Interviewer: The target is the ferric uptake regulation protein from Rhodobacterales: MDKLTPIFELRDMLRQLERDVGLDDLSRTERDVLLAAHSLTARVGDAISTEQMRNHALLEPVAQATLYRAIRTLLGHGLLERAGQSKARNYVVRSDLVGKDLQQS

The starting minibinder is: HPPPTADDYMENIIVALGLAIRALERDSAAGVRKYSEEAESTLNQHVNDPDAGADPKLVRTVKRMLEILFEELRKLEAAQ

Backbone model:
């Protein structure tokens, strides 16, 4: 498959970057939570609920207790932040660090 | 919130690159474009932030990954 070689190269380089930054401490679940939360963020500052994360394809098989532990770890790393305590447990990806356009198309 | 550190920038770049790779695995040209462009934008902000000195080795690796991702994007778009 023409695409498999680039994908393996990209995965290897990503793993090296993760090690160099200290993100290799994250479990697969913790990484998938971060990816799901980022994917669910349409605009900078959007609050993402645990319900939205649980329903995300990356997190479908993850038990609720495991999800909460992963979220706690990401909060400790500063990769997620708590959104104000207005309703359910809501979190914000720390996307205020980057001037990215999160607009859905 | 405190100003972003070099690690903060790199963590965000790594997340975007991870999503771009997942999009490539699924042949999603839209996903590859979106997340590759987010990673590129974040890298540019990192490099231009004098208070968060970018590690040249990390920058080179990110740039190489972006070259690969944009090449694969071109292939996907050409197949549409």
């Amino acid at each position: 498959m023409d695409k498999l070689t680039p994908i393996f190269e990209l995965r290897d380089m990503l793993r090296q970057l993760e090690r160099d930054v200290g993100l290799d401490d994250l479990s697969r679940t913790e990484r998938d939570v971060l990816l799901a939360a980022h994917s669910l963020t349409a605009r900078v500052g959007d609050a993402i609920s645990t319900e939205q994360m649980r329903n995300h394809a990356l997190l479908e098989p993850v038990a609720q207790a495991t999800l909460y532990r992963a979220i706690r770890t990401l909060l400790g790393h500063g990769l997620l932040e708590r959104a104000g305590q207005s309703k359910a447990r809501n979190y914000v990806v720390r996307s205020d660090l980057v001037g990215k356009d999160l607009q859905q198309s | 919130h405190p100003p972003p550190t070099a690690d903060d920038y790199m963590e965000n770049i790594i997340v975007a690159l991870g999503l771009a790779i997942r999009a490539l695995e699924r042949d999603s040209a839209a996903g590859v474009r979106k997340y590759s462009e987010e990673a590129e934008s974040t890298l540019n902000q990192h490099v231009n932030d004098p208070d968060a000195g970018a590690d040249p080795k990390l920058v080179r690796t990110v740039k190489r990954m972006l070259e690969i991702l944009f090449e694969e994007l071109r292939k996907l778009e050409a197949a549409q």

Every structure and outcome here is a computer prediction, with no lab measurement behind it.

The first candidate is D7T, replacing a binder aspartate in helix 1 that only grazes target V21. Is it predicted to out-bind the start?

Designer: Yes, and it becomes the baseline. The threonine just brushes target S95, but the pose shifts. Binder D8 loses its salt bridge to target R94 and meets target H38, while binder E11 settles against target L35 and H38. The gain may come from this repositioning.

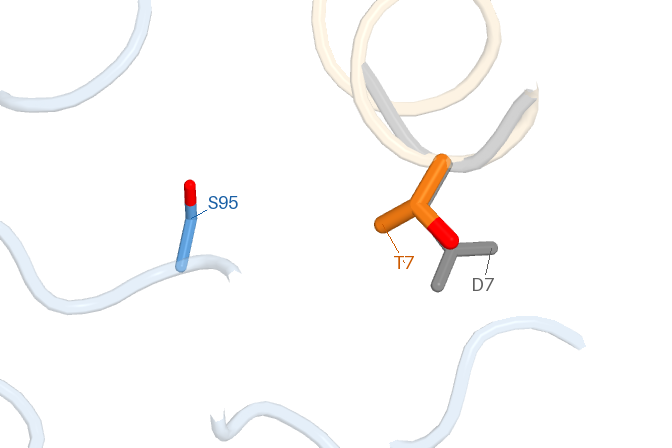
D7T near target S95, with the old binder laid onto the new pose, the old side chain gray, the new one orange and target residues blue. These views use one predicted model apiece and draw its polar contacts as dashes; the discussion ignores those that don't recur across predictions.

Interviewer: Binder L24 rests against target K3 and I7. Is L24G predicted to be beneficial, detrimental or neutral?

Designer: Neutral, so leucine stays. Glycine gives up the packing but has a backbone hydrogen bond to target K3, suggesting that the side chain adds little.

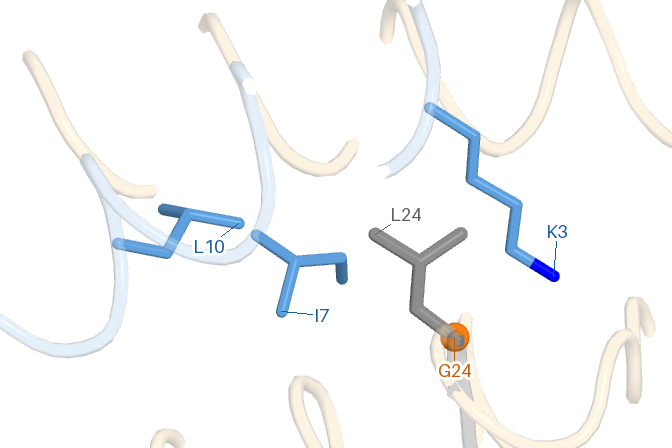
L24G with target K3, I7 and L10.

Interviewer: Binder L19 lies against target A57 and L58. Does L19M raise, lower or preserve predicted binding?

Designer: It lowers it, and the baseline stands. Methionine touches the same pair, so the contacts don't explain the loss. Its more flexible chain may cost more to hold in place.

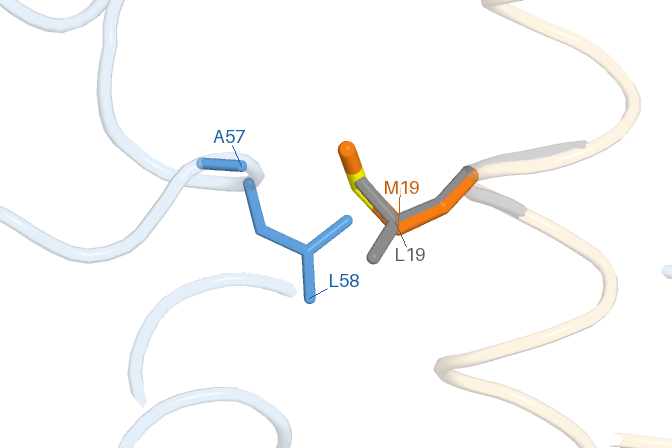
L19M with target A57 and L58.

Interviewer: Binder T7 just reaches target S95. Is T7F expected to out-bind the baseline?

Designer: No, it falls far short, so threonine stays. Phenylalanine presses against target V21 and V98, and its bulk may disturb how this end of the helix sits.

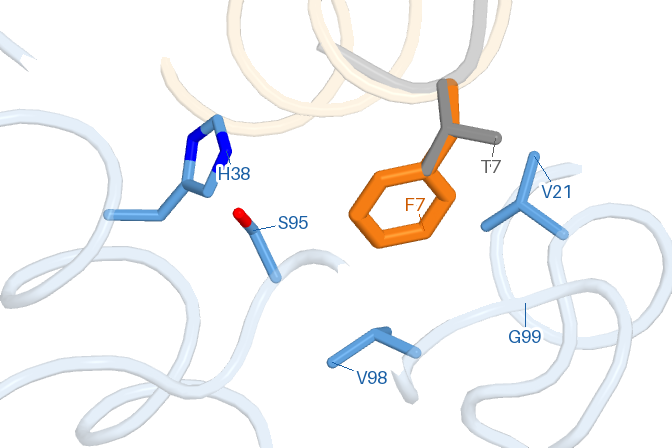
T7F with target V21, H38, S95 and V98.

Interviewer: Binder V15, in helix 1, contacts target L35 and S39. Which label does the prediction give V15A?

Designer: Beneficial, and it joins D7T in the baseline. Alanine only skims target L35 and L58, while binder R22 trades a hydrogen bond to the backbone of target A57 for a salt bridge with target D32. A smaller side chain may let the helix settle better.

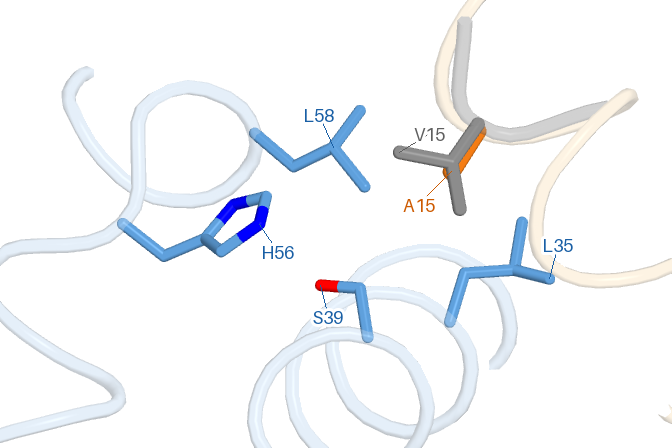
V15A with target L35, S39, H56 and L58.

Interviewer: Binder E11 leans on target L35 and H38 and hydrogen-bonds to target H38 and S95. What does E11L do to modelled binding?

Designer: It raises it, so E11L is carried forward. Leucine keeps the packing and adds target L23, probably suiting these greasy neighbours better than a charge does. Binder H1 also gains hydrogen bonds to target D46 and the backbone of target V44.

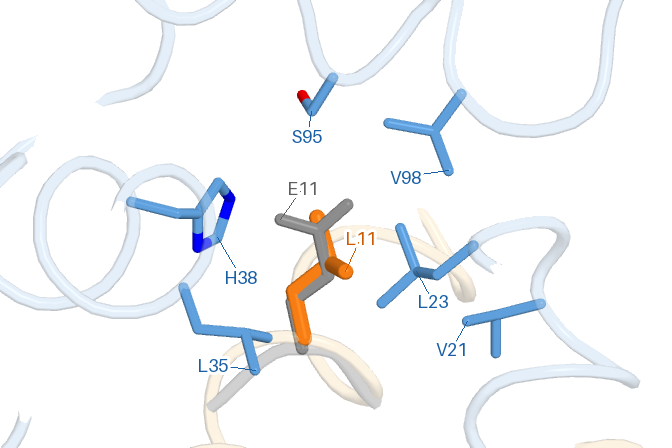
E11L with target L23, L35, H38 and S95.

Interviewer: In helix 3, binder L69 touches target L10. Can L69E beat the baseline in predicted binding?

Designer: No, it ties and is set aside. Glutamate still touches target L10, perhaps with its charged tip toward water.

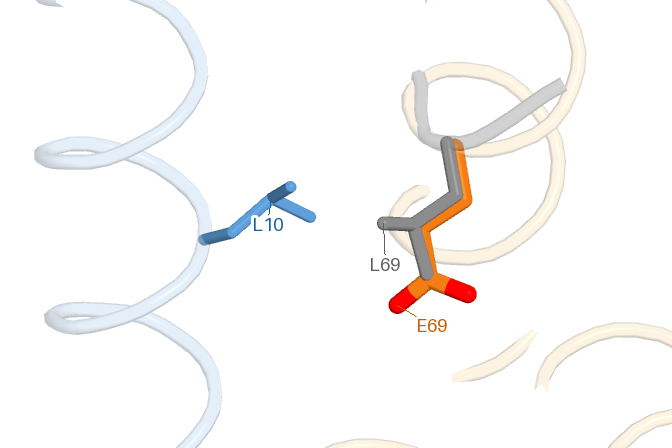
L69E with target L10.

Interviewer: Binder P2, in the opening loop, sits against target V44. Is P2F computed to help, harm or do neither?

Designer: Neither, so proline stays. Phenylalanine keeps that contact and adds a backbone hydrogen bond to target V44, but binder H1 loses its own bond there. The changes may cancel.

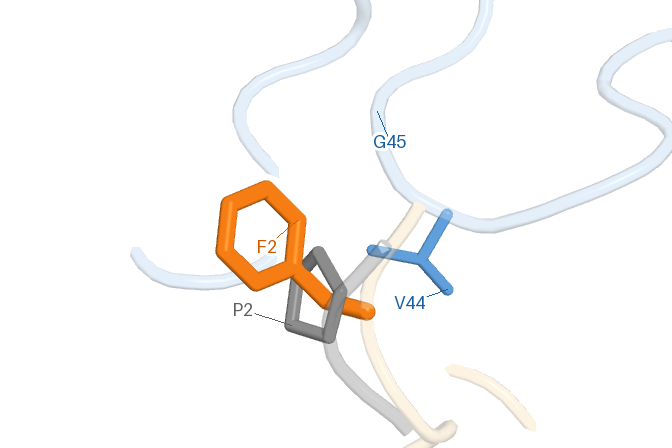
P2F with target V44 and G45.

Interviewer: Binder N12, in helix 1, hydrogen-bonds to target H38. Does N12D raise, lower or preserve expected binding?

Designer: It preserves it, leaving the baseline unchanged. Aspartate also bonds to target H38, so either of these similarly shaped residues seems adequate.

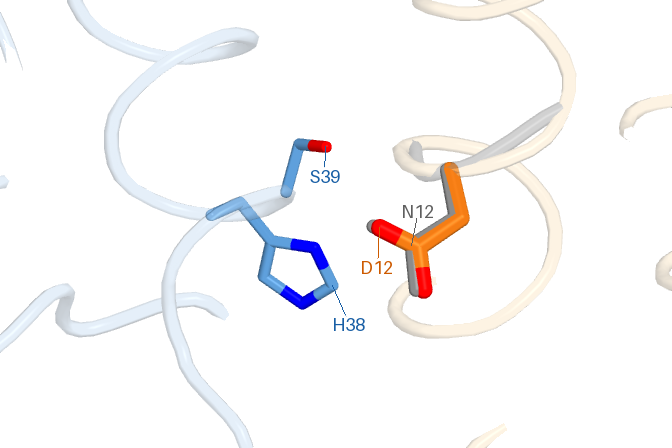
N12D with target H38 and S39.

Interviewer: Binder E72, in helix 3, meets target P6. Is E72F predicted to bind more tightly than the baseline?

Designer: No, they come out level, and glutamate stays. The ring contacts target K3 as well as P6, but this edge of the interface may be too exposed to reward it.

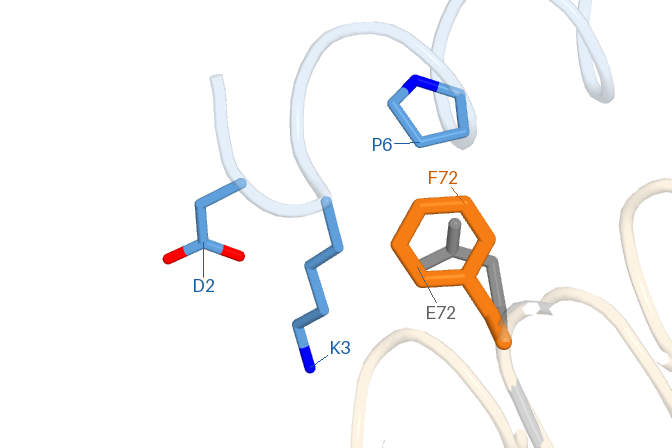
E72F with target D2, K3 and P6.

Interviewer: Binder I14, in helix 1, nestles among target L17, E18, V21 and L35. How would you label the predicted effect of I14V?

Designer: Neutral, and it isn't kept. Valine retains only target L35, but binder L11 picks up target V21 and binder M65 picks up target L17, which may compensate.

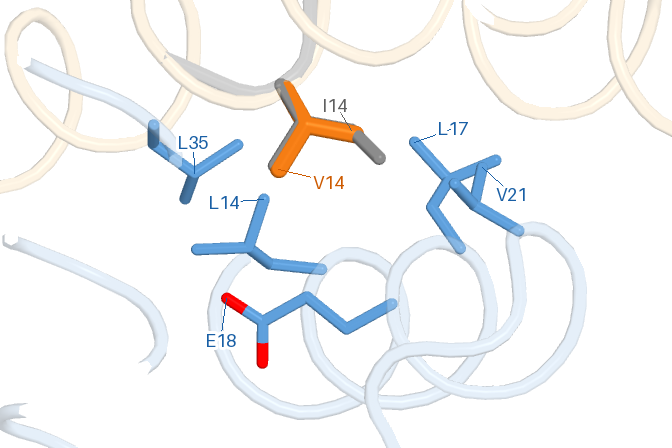
I14V with target L17, E18, V21 and L35.

Interviewer: Binder M65, in helix 3, covers target L10, M13 and L14. Does computed binding rise, fall or hold with M65L?

Designer: It holds, so methionine remains. Leucine exchanges target L14 for L17, apparently serving this hydrophobic patch about as well.

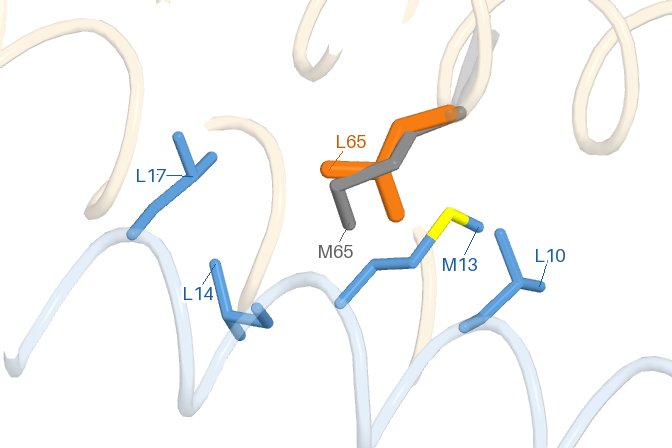
M65L with target L10, M13, L14 and L17.

Interviewer: E72R reverses the binder's charge beside target P6. Is that candidate expected to out-bind the baseline?

Designer: No, it ties and isn't adopted. Arginine still meets target P6, while binder L24 loses its backbone hydrogen bond to target K3. With acidic, aromatic and basic residues faring alike, position 72 looks permissive.

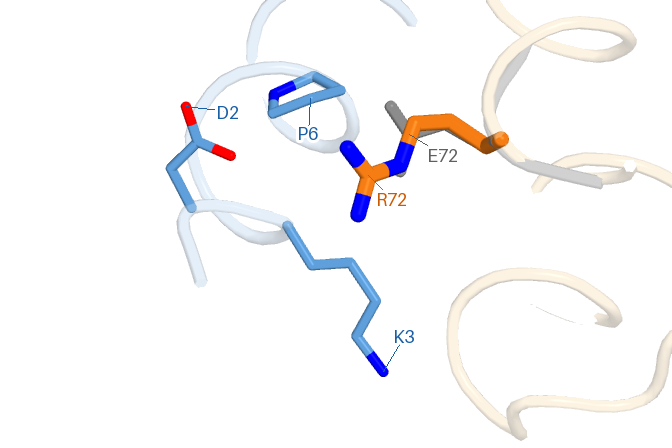
E72R with target D2, K3 and P6.

Interviewer: Binder A15 lightly touches target L35, S39 and L58. Is A15S beneficial, detrimental or neutral in the prediction?

Designer: Neutral, so alanine stays. Serine keeps those faint contacts and adds one with target H56. Since it matches alanine, which beats valine, small size seems to matter most.

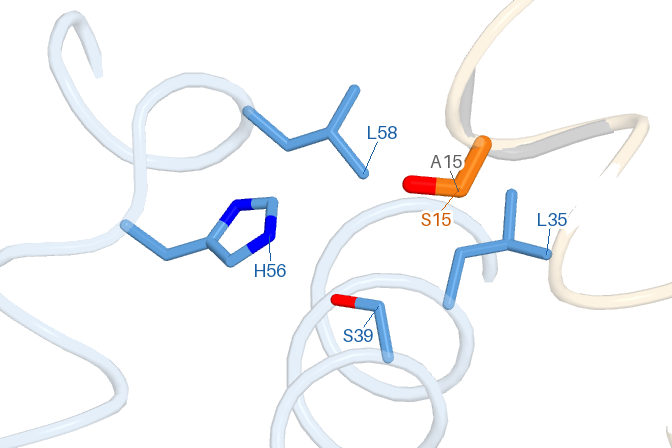
A15S with target L35, S39, H56 and L58.

Interviewer: L19Y replaces the binder leucine resting on target A57 and L58. Which way does predicted binding go, if it moves?

Designer: Down, so leucine remains. Tyrosine keeps target A57 but loses L58. Binder L11 also loses target L23, and binder R22 comes near the like-charged target R28. The ring probably fits poorly and unsettles its neighbours.

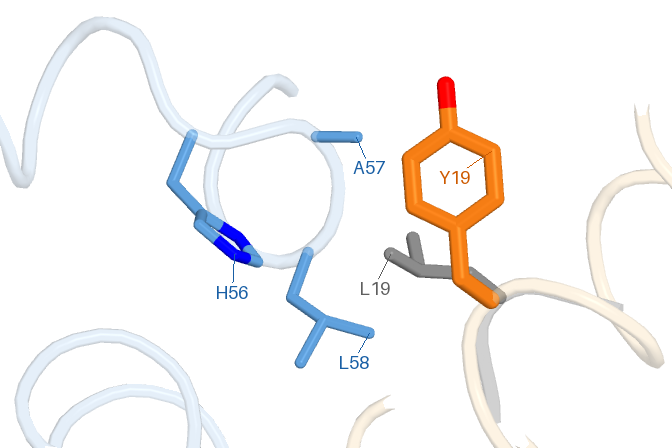
L19Y with target H56, A57 and L58.

Interviewer: The binder's own L58, in helix 3, contacts target L17 and D20. Can L58M surpass the baseline's modelled binding?

Designer: No, it draws level and is left out. Methionine reaches the same two residues and seems to do the same job.

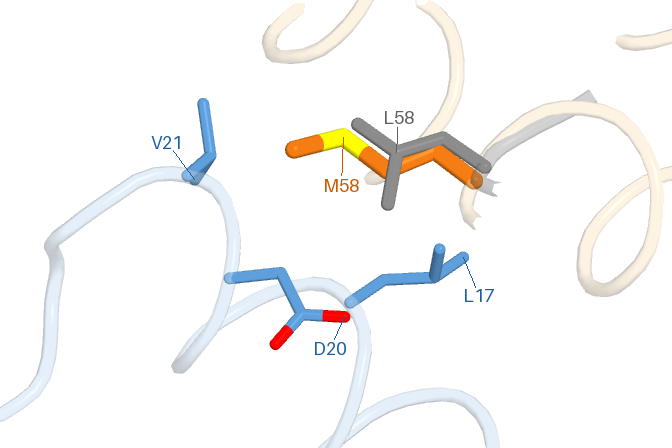
Binder replacement L58M with target L17, D20 and V21.

Interviewer: Which design comes out best overall?

Designer: The one carrying D7T, E11L and V15A. It ranks far above the start, and its interface is predicted with confidence: HPPPTATDYMLNIIAALGLAIRALERDSAAGVRKYSEEAESTLNQHVNDPDAGADPKLVRTVKRMLEILFEELRKLEAAQ

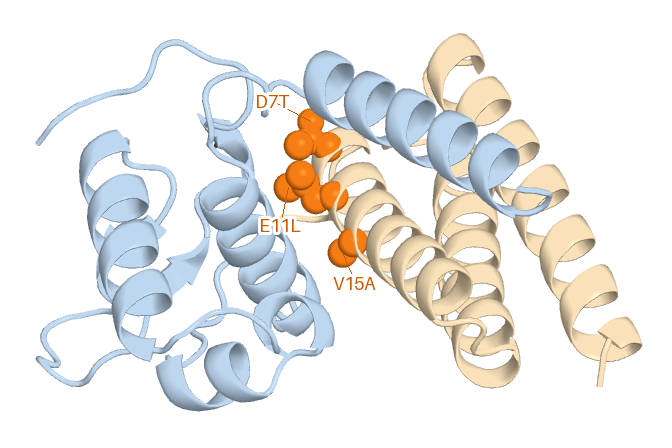
The whole final complex, with the target pale blue, the binder pale orange and the side chains that differ from the start as orange spheres.

Interviewer: What does this target want from a binder?

Designer: The predictions favor two helices presenting a hydrophobic face. On helix 1, binder M10, L11, I14 and I21 cover target L10, L14, L17, V21, L23 and L35. On helix 3, binder L58, T61, V62 and M65 line the target's stretch from L10 to D20.

Polar contacts surround that face. Binder R22, E25, D27 and K57 form salt bridges with target D32, R11, K3 and D20, respectively, and binder D8 and N12 hydrogen-bond to target H38. No candidate replaces those salt-bridging residues, so their individual worth is uncertain.

The clearest predicted preferences lie on binder helix 1: threonine over aspartate at 7, leucine over glutamate at 11, a small alanine or serine at 15, and leucine at 19. They argue against methionine or tyrosine at 19 and, most strongly, phenylalanine at 7. Binder positions 2, 12, 14, 24, 58, 65, 69 and 72 tolerate the single replacements tried, without gaining from them.